An isoleucine, the last residue but one of the target chain, lies in a loop beside the strands that form most of the binding site, where nonpolar side chains are interspersed with charged ones. The target is a DUF3261 domain-containing protein from Treponema parvum, or possibly one domain of it.

Target sequence: MIFLLVSCATTQKNINADRSIKVNVSYFKNVPLLPTENLFRPVHDVYELNVNLKEKRHSYIISLKADKTLVHIMFLNKEKGAMPEIRYDDKGIKLSDIDFPAGITSQEIIAQFQWCFYKVGDVAKVFSENGLRLAIETEHTSNKEIRRIYDKEKCIIEISNSPSLIRFIDHKKRHSYVLIPIR

Starting sequence of the 92-residue minibinder: DDLTEEDRESQKFTREQVKGIAAMLVELRSDYFDTDLTLKEEESTDDDGNTTLTYTAYDEDGNVYFTLTAVGKDGEYSVTSKDAVEMDDDDN

All structures and binding outcomes here are computed rather than measured. Each design is built on, and compared with, the best so far, called the parent sequence. Target residues are identified as such; all others belong to the binder.

## Design 1: Leu28Tyr

Leu28, in helix 2, rests against target His44, Asp45 and Lys65. Given Leu28Tyr, the variant is expected to fall far short of the parent sequence in binding. Tyrosine keeps only the contact with target Lys65, and the backbone hydrogen bonds from Ser81 and Lys82 to target Arg183 disappear. The ring is probably too large for this site and shifts the binder.

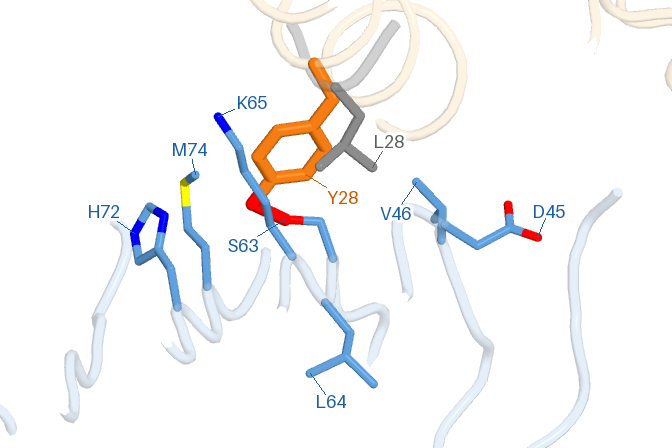
Leu28Tyr, with the old side chain gray, the new one orange and target residues, including Asp45, Val46 and Lys65, blue. These views use one predicted model apiece and draw its polar contacts as dashes; the discussion ignores those that don't recur across predictions.

## Design 2: Asp2Glu and Leu28Tyr

The same tyrosine is paired with Asp2Glu in the N-terminal loop, where Asp2 makes a backbone hydrogen bond to target Arg167. In this binder, the pair sharply reduces predicted binding. The complex cannot be modelled reliably, but Leu28Tyr alone could account for the loss.

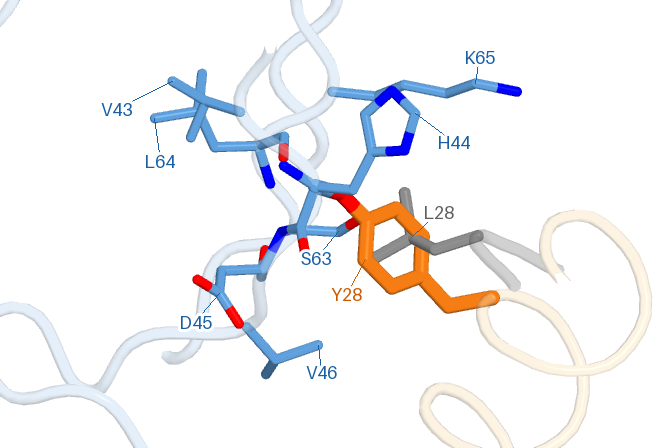
Leu28Tyr beside target His44, Asp45 and Lys65.

## Design 3: Leu28Tyr and Asp91Glu

Here Leu28Tyr accompanies Asp91Glu, at a loop position that only grazes target Phe40 and Arg41. Set against the parent sequence, this design is predicted to underperform badly. Its placement is also uncertain, and a longer acidic side chain near either terminus apparently fails to offset the tyrosine.

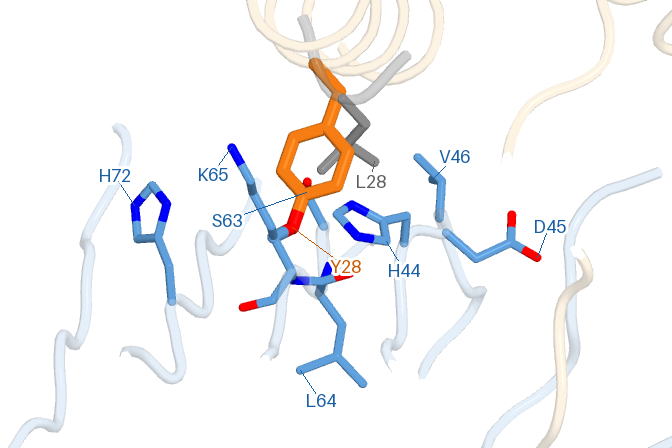
Leu28Tyr among target His44, Asp45, Lys65 and His72.

## Design 4: Ser10Val and Met24Tyr

Ser10, in helix 1, hydrogen-bonds to target Glu48 and Asn50. Met24, in helix 2, lies among target Val46, Ile62, Ser63, Phe75, Leu76 and Met83. With Ser10Val and Met24Tyr, binding is expected to be much weaker. No dependable binding geometry emerges. Valine lacks the serine hydroxyl and tyrosine lacks methionine's flexibility, so either could be responsible.

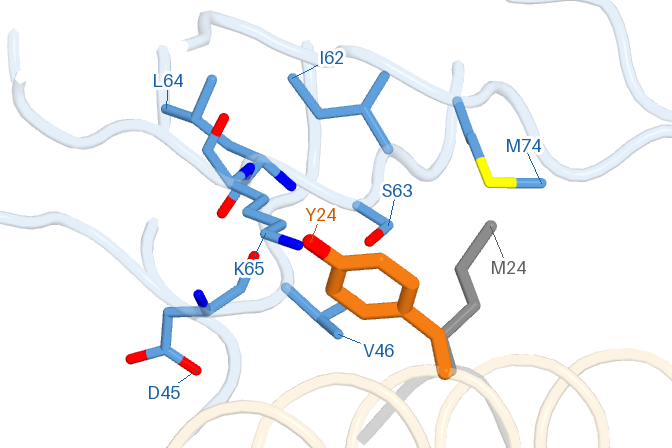
Met24Tyr near target Val46, Ile62 and Ser63, with the variant superimposed on the earlier design's pose.

## Design 5: Asp7Glu and Phe13Tyr

Asp7, in helix 1, hydrogen-bonds to target Asn50 and forms salt bridges with target Arg57 and Arg167. Phe13, in the following loop, contacts target Ile61 and Ile182. Together, Asp7Glu and Phe13Tyr boost predicted binding, and both are carried forward.

Glu7 keeps the salt bridge to target Arg167 and reaches target Val178, while Tyr13 stays on target Ile61 and adds a hydrogen bond to target Glu48. Gln11 also meets target Ile180. Tyrosine plausibly suits this boundary between nonpolar and charged surface, although neither substitution is tested alone.

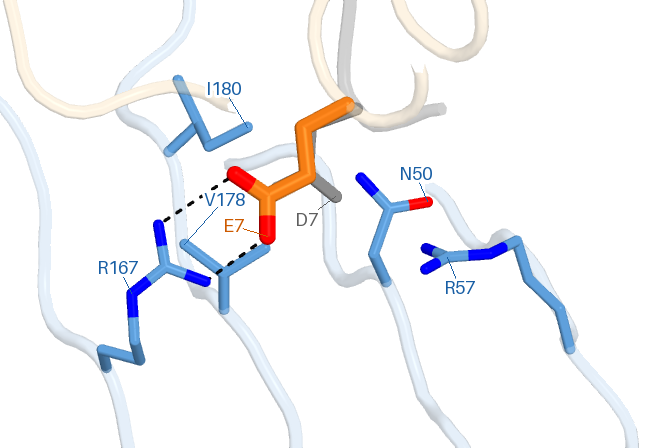
Asp7Glu with target Asn50, Arg57, Arg167 and Val178.

## Design 6: Glu7Arg and Val79Gln

Glu7Arg reverses the charge facing target Arg167, and Val79Gln replaces a strand 4 residue that touches target Ile182. The design is predicted to bind far less well than the parent sequence. Arg7 finds no stable partner, and Asp2 and Leu3 lose their hold on target Arg167, Leu165 and Ile180. Gln79 retains its contact and adds a hydrogen bond to the backbone of target Arg183. Repulsion between arginines is thus the likelier cause, though it is not isolated.

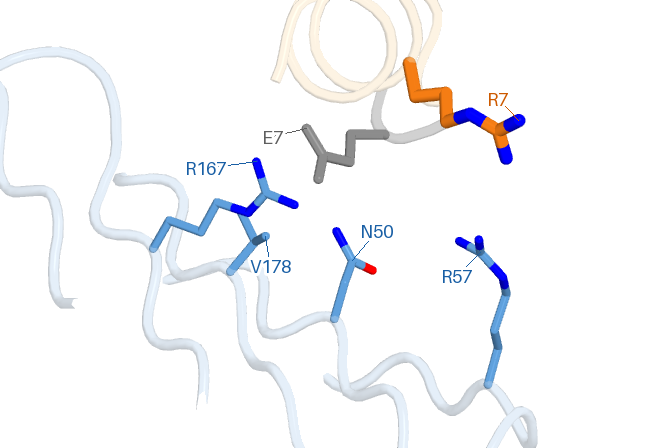
Glu7Arg near target Arg57, Arg167 and Val178.

## Design 7: Arg29Lys

Arg29, in helix 2, forms a salt bridge with target Asp45 and a hydrogen bond to the backbone of target His44. Given Arg29Lys, the variant is expected to bind about as well as the parent sequence, which is retained. Lys29 makes no lasting contact, while Asp89 gains a salt bridge to target Arg41. The arginine's interactions may be dispensable, or the new ion pair may compensate.

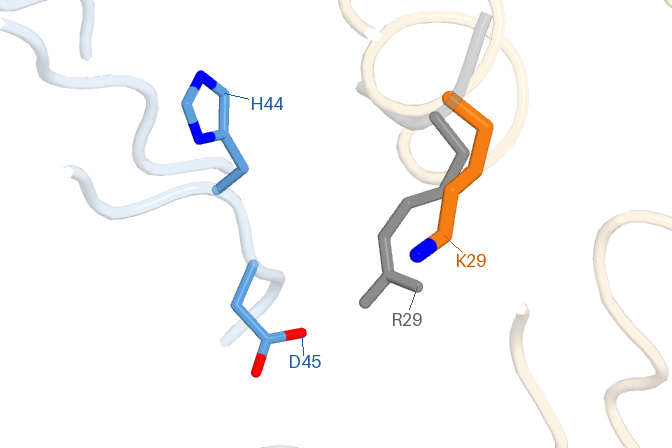
Arg29Lys beside target His44 and Asp45.

## Design 8: Ser81Val

Ser81, in strand 4, makes only glancing contact with target Arg183 in the parent sequence. Ser81Val strengthens predicted binding and is kept. Val81 lies against target Arg183 and pairs with it through a backbone hydrogen bond, and Tyr13 gains contact with target Ile182. Valine favors an extended backbone, which may help align the strand with the target's C-terminus. The gain comes even though Arg29 and Lys82 lose their salt bridges to target Asp45.

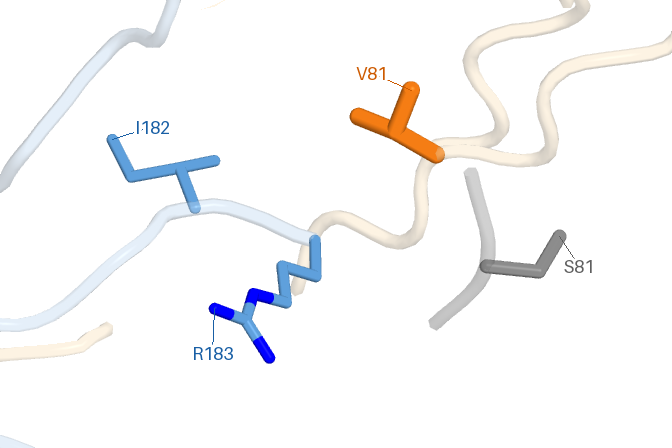
Ser81Val beside target Ile182 and Arg183, with the old binder superimposed on the new pose.

## Design 9: Glu27Asp

Glu27Asp shortens a helix 2 side chain that has no persistent contact with the target. In predicted binding, the design roughly matches the parent sequence and is not adopted. Asp27 is likewise unengaged, which probably explains why its length matters little.

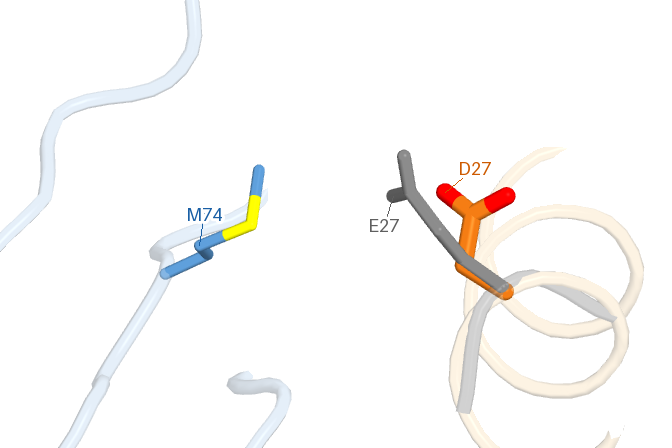
Glu27Asp with target Met74.

## Design 10: Gln11Leu and Leu28Ile

Gln11, in helix 1, touches target Ile180, and Leu28 meets target His44, Asp45 and Lys65. With Gln11Leu and Leu28Ile, binding is expected to stay about level, so the parent sequence stands. Leu11 contacts target Glu48 as well as Ile180. Ile28 keeps leucine's partners, although nearby Arg29 and Asp31 lose contacts. An aliphatic residue of the same size seems tolerated at position 28, but opposing effects of the substitutions could also cancel.

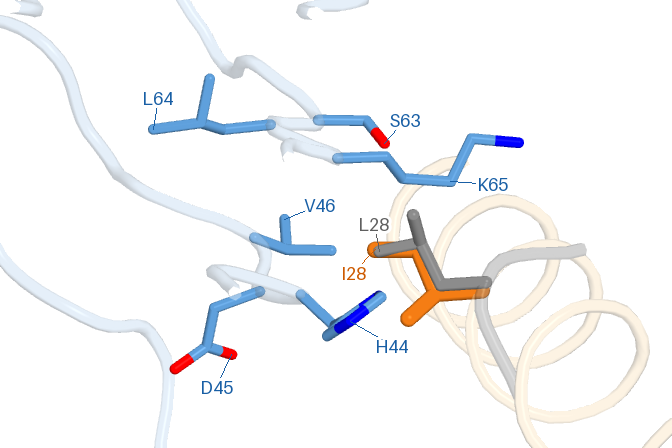
Leu28Ile among target His44, Asp45 and Lys65.

## Design 11: Glu27Asp and Thr45Lys

Glu27Asp returns with Thr45Lys, in strand 1; neither original residue steadily engages the target. The pair leaves predicted binding essentially unaltered and is not kept. Neither replacement engages it either, so the added positive charge presumably lies outside the interface.

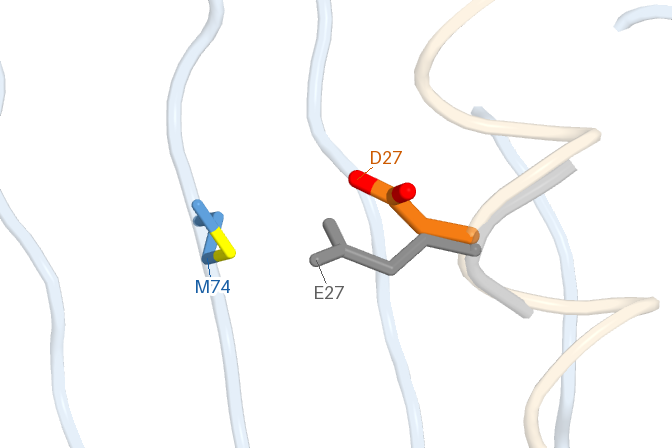
Glu27Asp shown alongside target Met74.

## Design 12: Glu7Asp and Leu25Lys

Glu7Asp restores the starting residue where glutamate contacts target Arg167 and Val178. Leu25Lys changes a helix 2 residue resting on target Val46. The design is computed to bind about on a par with the parent sequence, which remains in place.

Asp7 recovers its interactions with target Asn50 and Arg57 while holding target Arg167. Lys25 still touches target Val46, and adds a salt bridge to target Asp45 and a hydrogen bond to the backbone of target Ile182. These polar contacts may only repay the cost of shedding water.

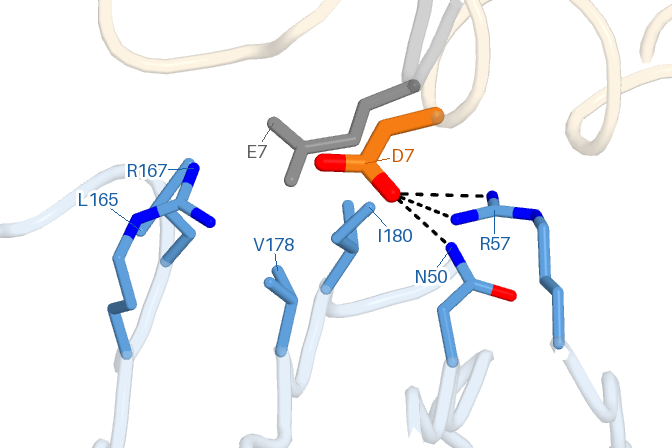
Glu7Asp with target Asn50, Arg57 and Arg167.

## Design 13: Gln11Leu and Met87Phe

Gln11 borders target Ile180, and Met87, in the C-terminal loop, leans on target His44. Given Gln11Leu and Met87Phe, the variant is expected to surpass the parent sequence in binding, and it becomes the new parent.

Leu11 spans target Glu48 and Ile180, and Phe87 sits against target His44. Val81 gains contact with target Ile182, Asp89 meets target Pro42, and Arg29 recovers its salt bridge to target Asp45. An aromatic ring may suit the flat histidine side chain. The neutral result of design 10 points toward Phe87, but Gln11Leu has a different partner there, so the credit cannot be assigned.

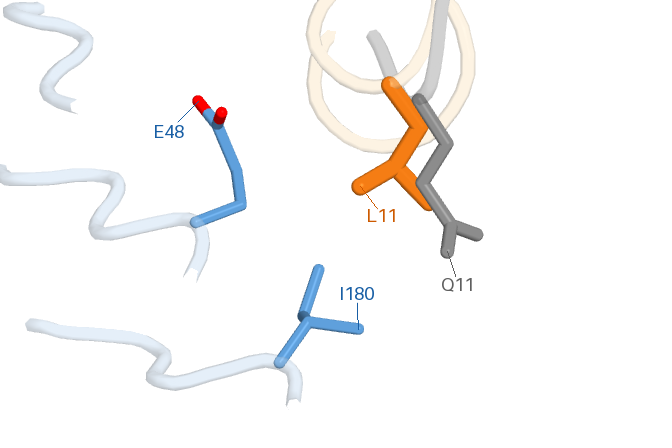
Gln11Leu beside target Glu48 and Ile180.

## Design 14: Ile21Tyr

Ile21, in helix 2, makes nonpolar contact with target Ile61 and Ile182. In this binder, Ile21Tyr greatly reduces predicted binding. Tyrosine touches the same isoleucines, but Leu11, Tyr13 and Gln17 lose packing against target Glu48, Ile182 and Ile61, respectively. The bulky ring probably wedges the neighboring surfaces apart.

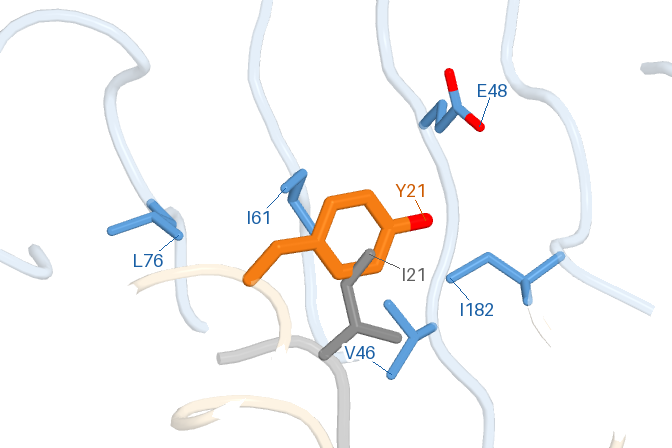
Ile21Tyr among target Val46, Ile61 and Ile182.

## Design 15: Thr80Ile

Thr80, in strand 4, only brushes target Arg183. With Thr80Ile, the design is predicted to bind much like the parent sequence and is set aside. Ile80 is just as peripheral. Side chains alternate along a strand, so this one probably points away from the surface met by Val79 and Val81.

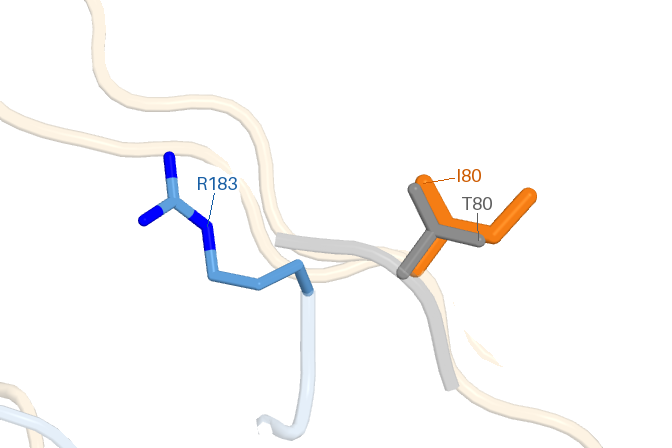
Thr80Ile near target Arg183.

## Design 16: Leu11Gly and Ile21Thr

Leu11 covers target Glu48 and Ile180, while Ile21 bridges target Ile61 and Ile182. With Leu11Gly and Ile21Thr, binding is expected to fall far below that of the parent sequence. Gly11 offers only a backbone hydrogen bond to target Glu48, and Thr21 touches only target Ile182. Leu3 also leaves target Ile180. Both substitutions remove nonpolar surface, and glycine may loosen helix 1, so each could contribute.

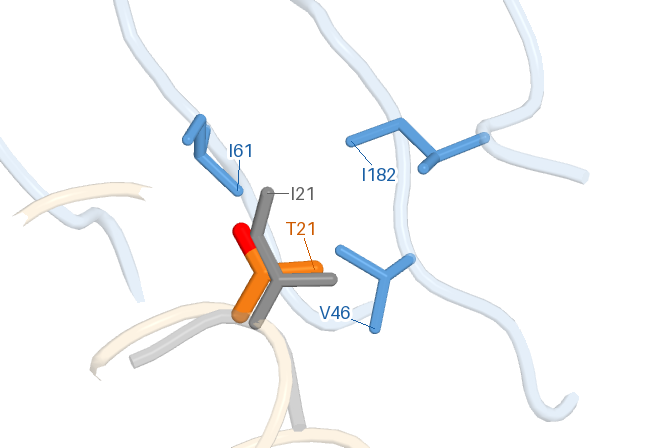
Ile21Thr with target Val46, Ile61 and Ile182.

## Design 17: Gln17Glu and Met24Phe

In helix 2, Gln17 contacts target Ile61 and Lys78, and Met24 contacts target Val46, Ile62 and Ser63. Gln17Glu and Met24Phe together weaken modelled binding severely. Glu17 retains only target Lys78, and Phe24 moves to target Ile61, Leu76 and Met83. Ile21 and Leu28 also lose contacts. As in design 4, a rigid ring may not fit where methionine does, although a second substitution complicates both cases.

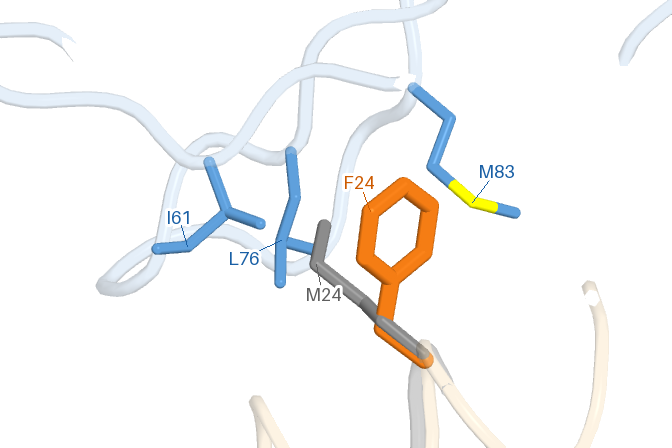
Met24Phe near target Ile61, Leu76 and Met83, with the old binder superimposed on the new pose.

## Design 18: Ser10Thr

Ser10Thr adds a methyl group to the residue that hydrogen-bonds to target Glu48 and Asn50. Predicted binding approximately matches that of the parent sequence, so serine stays. Thr10 touches both partners but hydrogen-bonds only to target Asn50. The extra packing may balance the lost bond.

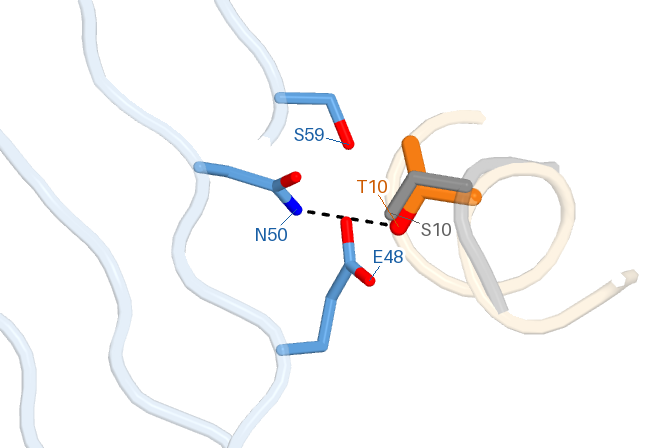
Ser10Thr beside target Glu48, Asn50 and Ser59.

## Final sequence and preferences of the site

Design 13 is the best overall and is predicted to bind far better than the starting sequence. It carries Asp7Glu, Gln11Leu, Phe13Tyr, Ser81Val and Met87Phe.

Final sequence: DDLTEEERESLKYTREQVKGIAAMLVELRSDYFDTDLTLKEEESTDDDGNTTLTYTAYDEDGNVYFTLTAVGKDGEYSVTVKDAVEFDDDDN

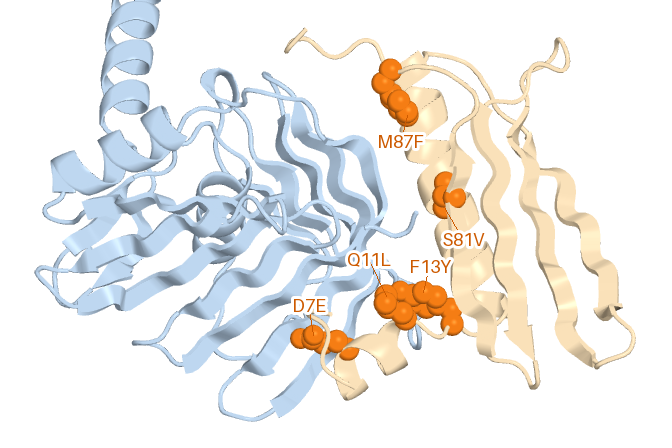
The final complex, with the target pale blue, the binder pale orange and side chains that differ from the start as orange spheres.

The predictions favor medium-sized, nonaromatic hydrophobic side chains along helix 2. Ile21 meets target Ile61 and Ile182, Met24 meets target Val46, Ile62 and Ser63, and Leu28 meets target His44, Asp45 and Lys65, where isoleucine also appears acceptable. Every design with an aromatic residue at one of these positions fares much worse, though only at 21 and 28 is that effect isolated.

Around helix 1, the favored pattern is an acidic residue at position 7 facing target Arg167, a small hydroxyl side chain at 10 for target Glu48 and Asn50, leucine at 11 over target Ile180, and tyrosine at 13 between target Ile61 and Glu48. Toward the C-terminus, Val81 against target Ile182 and Arg183 is the only gain traced to a single substitution, and phenylalanine is accommodated at 87 beside target His44.

The changes tried at positions 27, 29, 45 and 80 make little predicted difference, and extra polar contacts do not by themselves ensure a gain. Besides rings at 21, 24 and 28, the predictions argue against a positive charge at 7 and against stripping nonpolar surface from 11 and 21, although these last cautions rest on paired substitutions.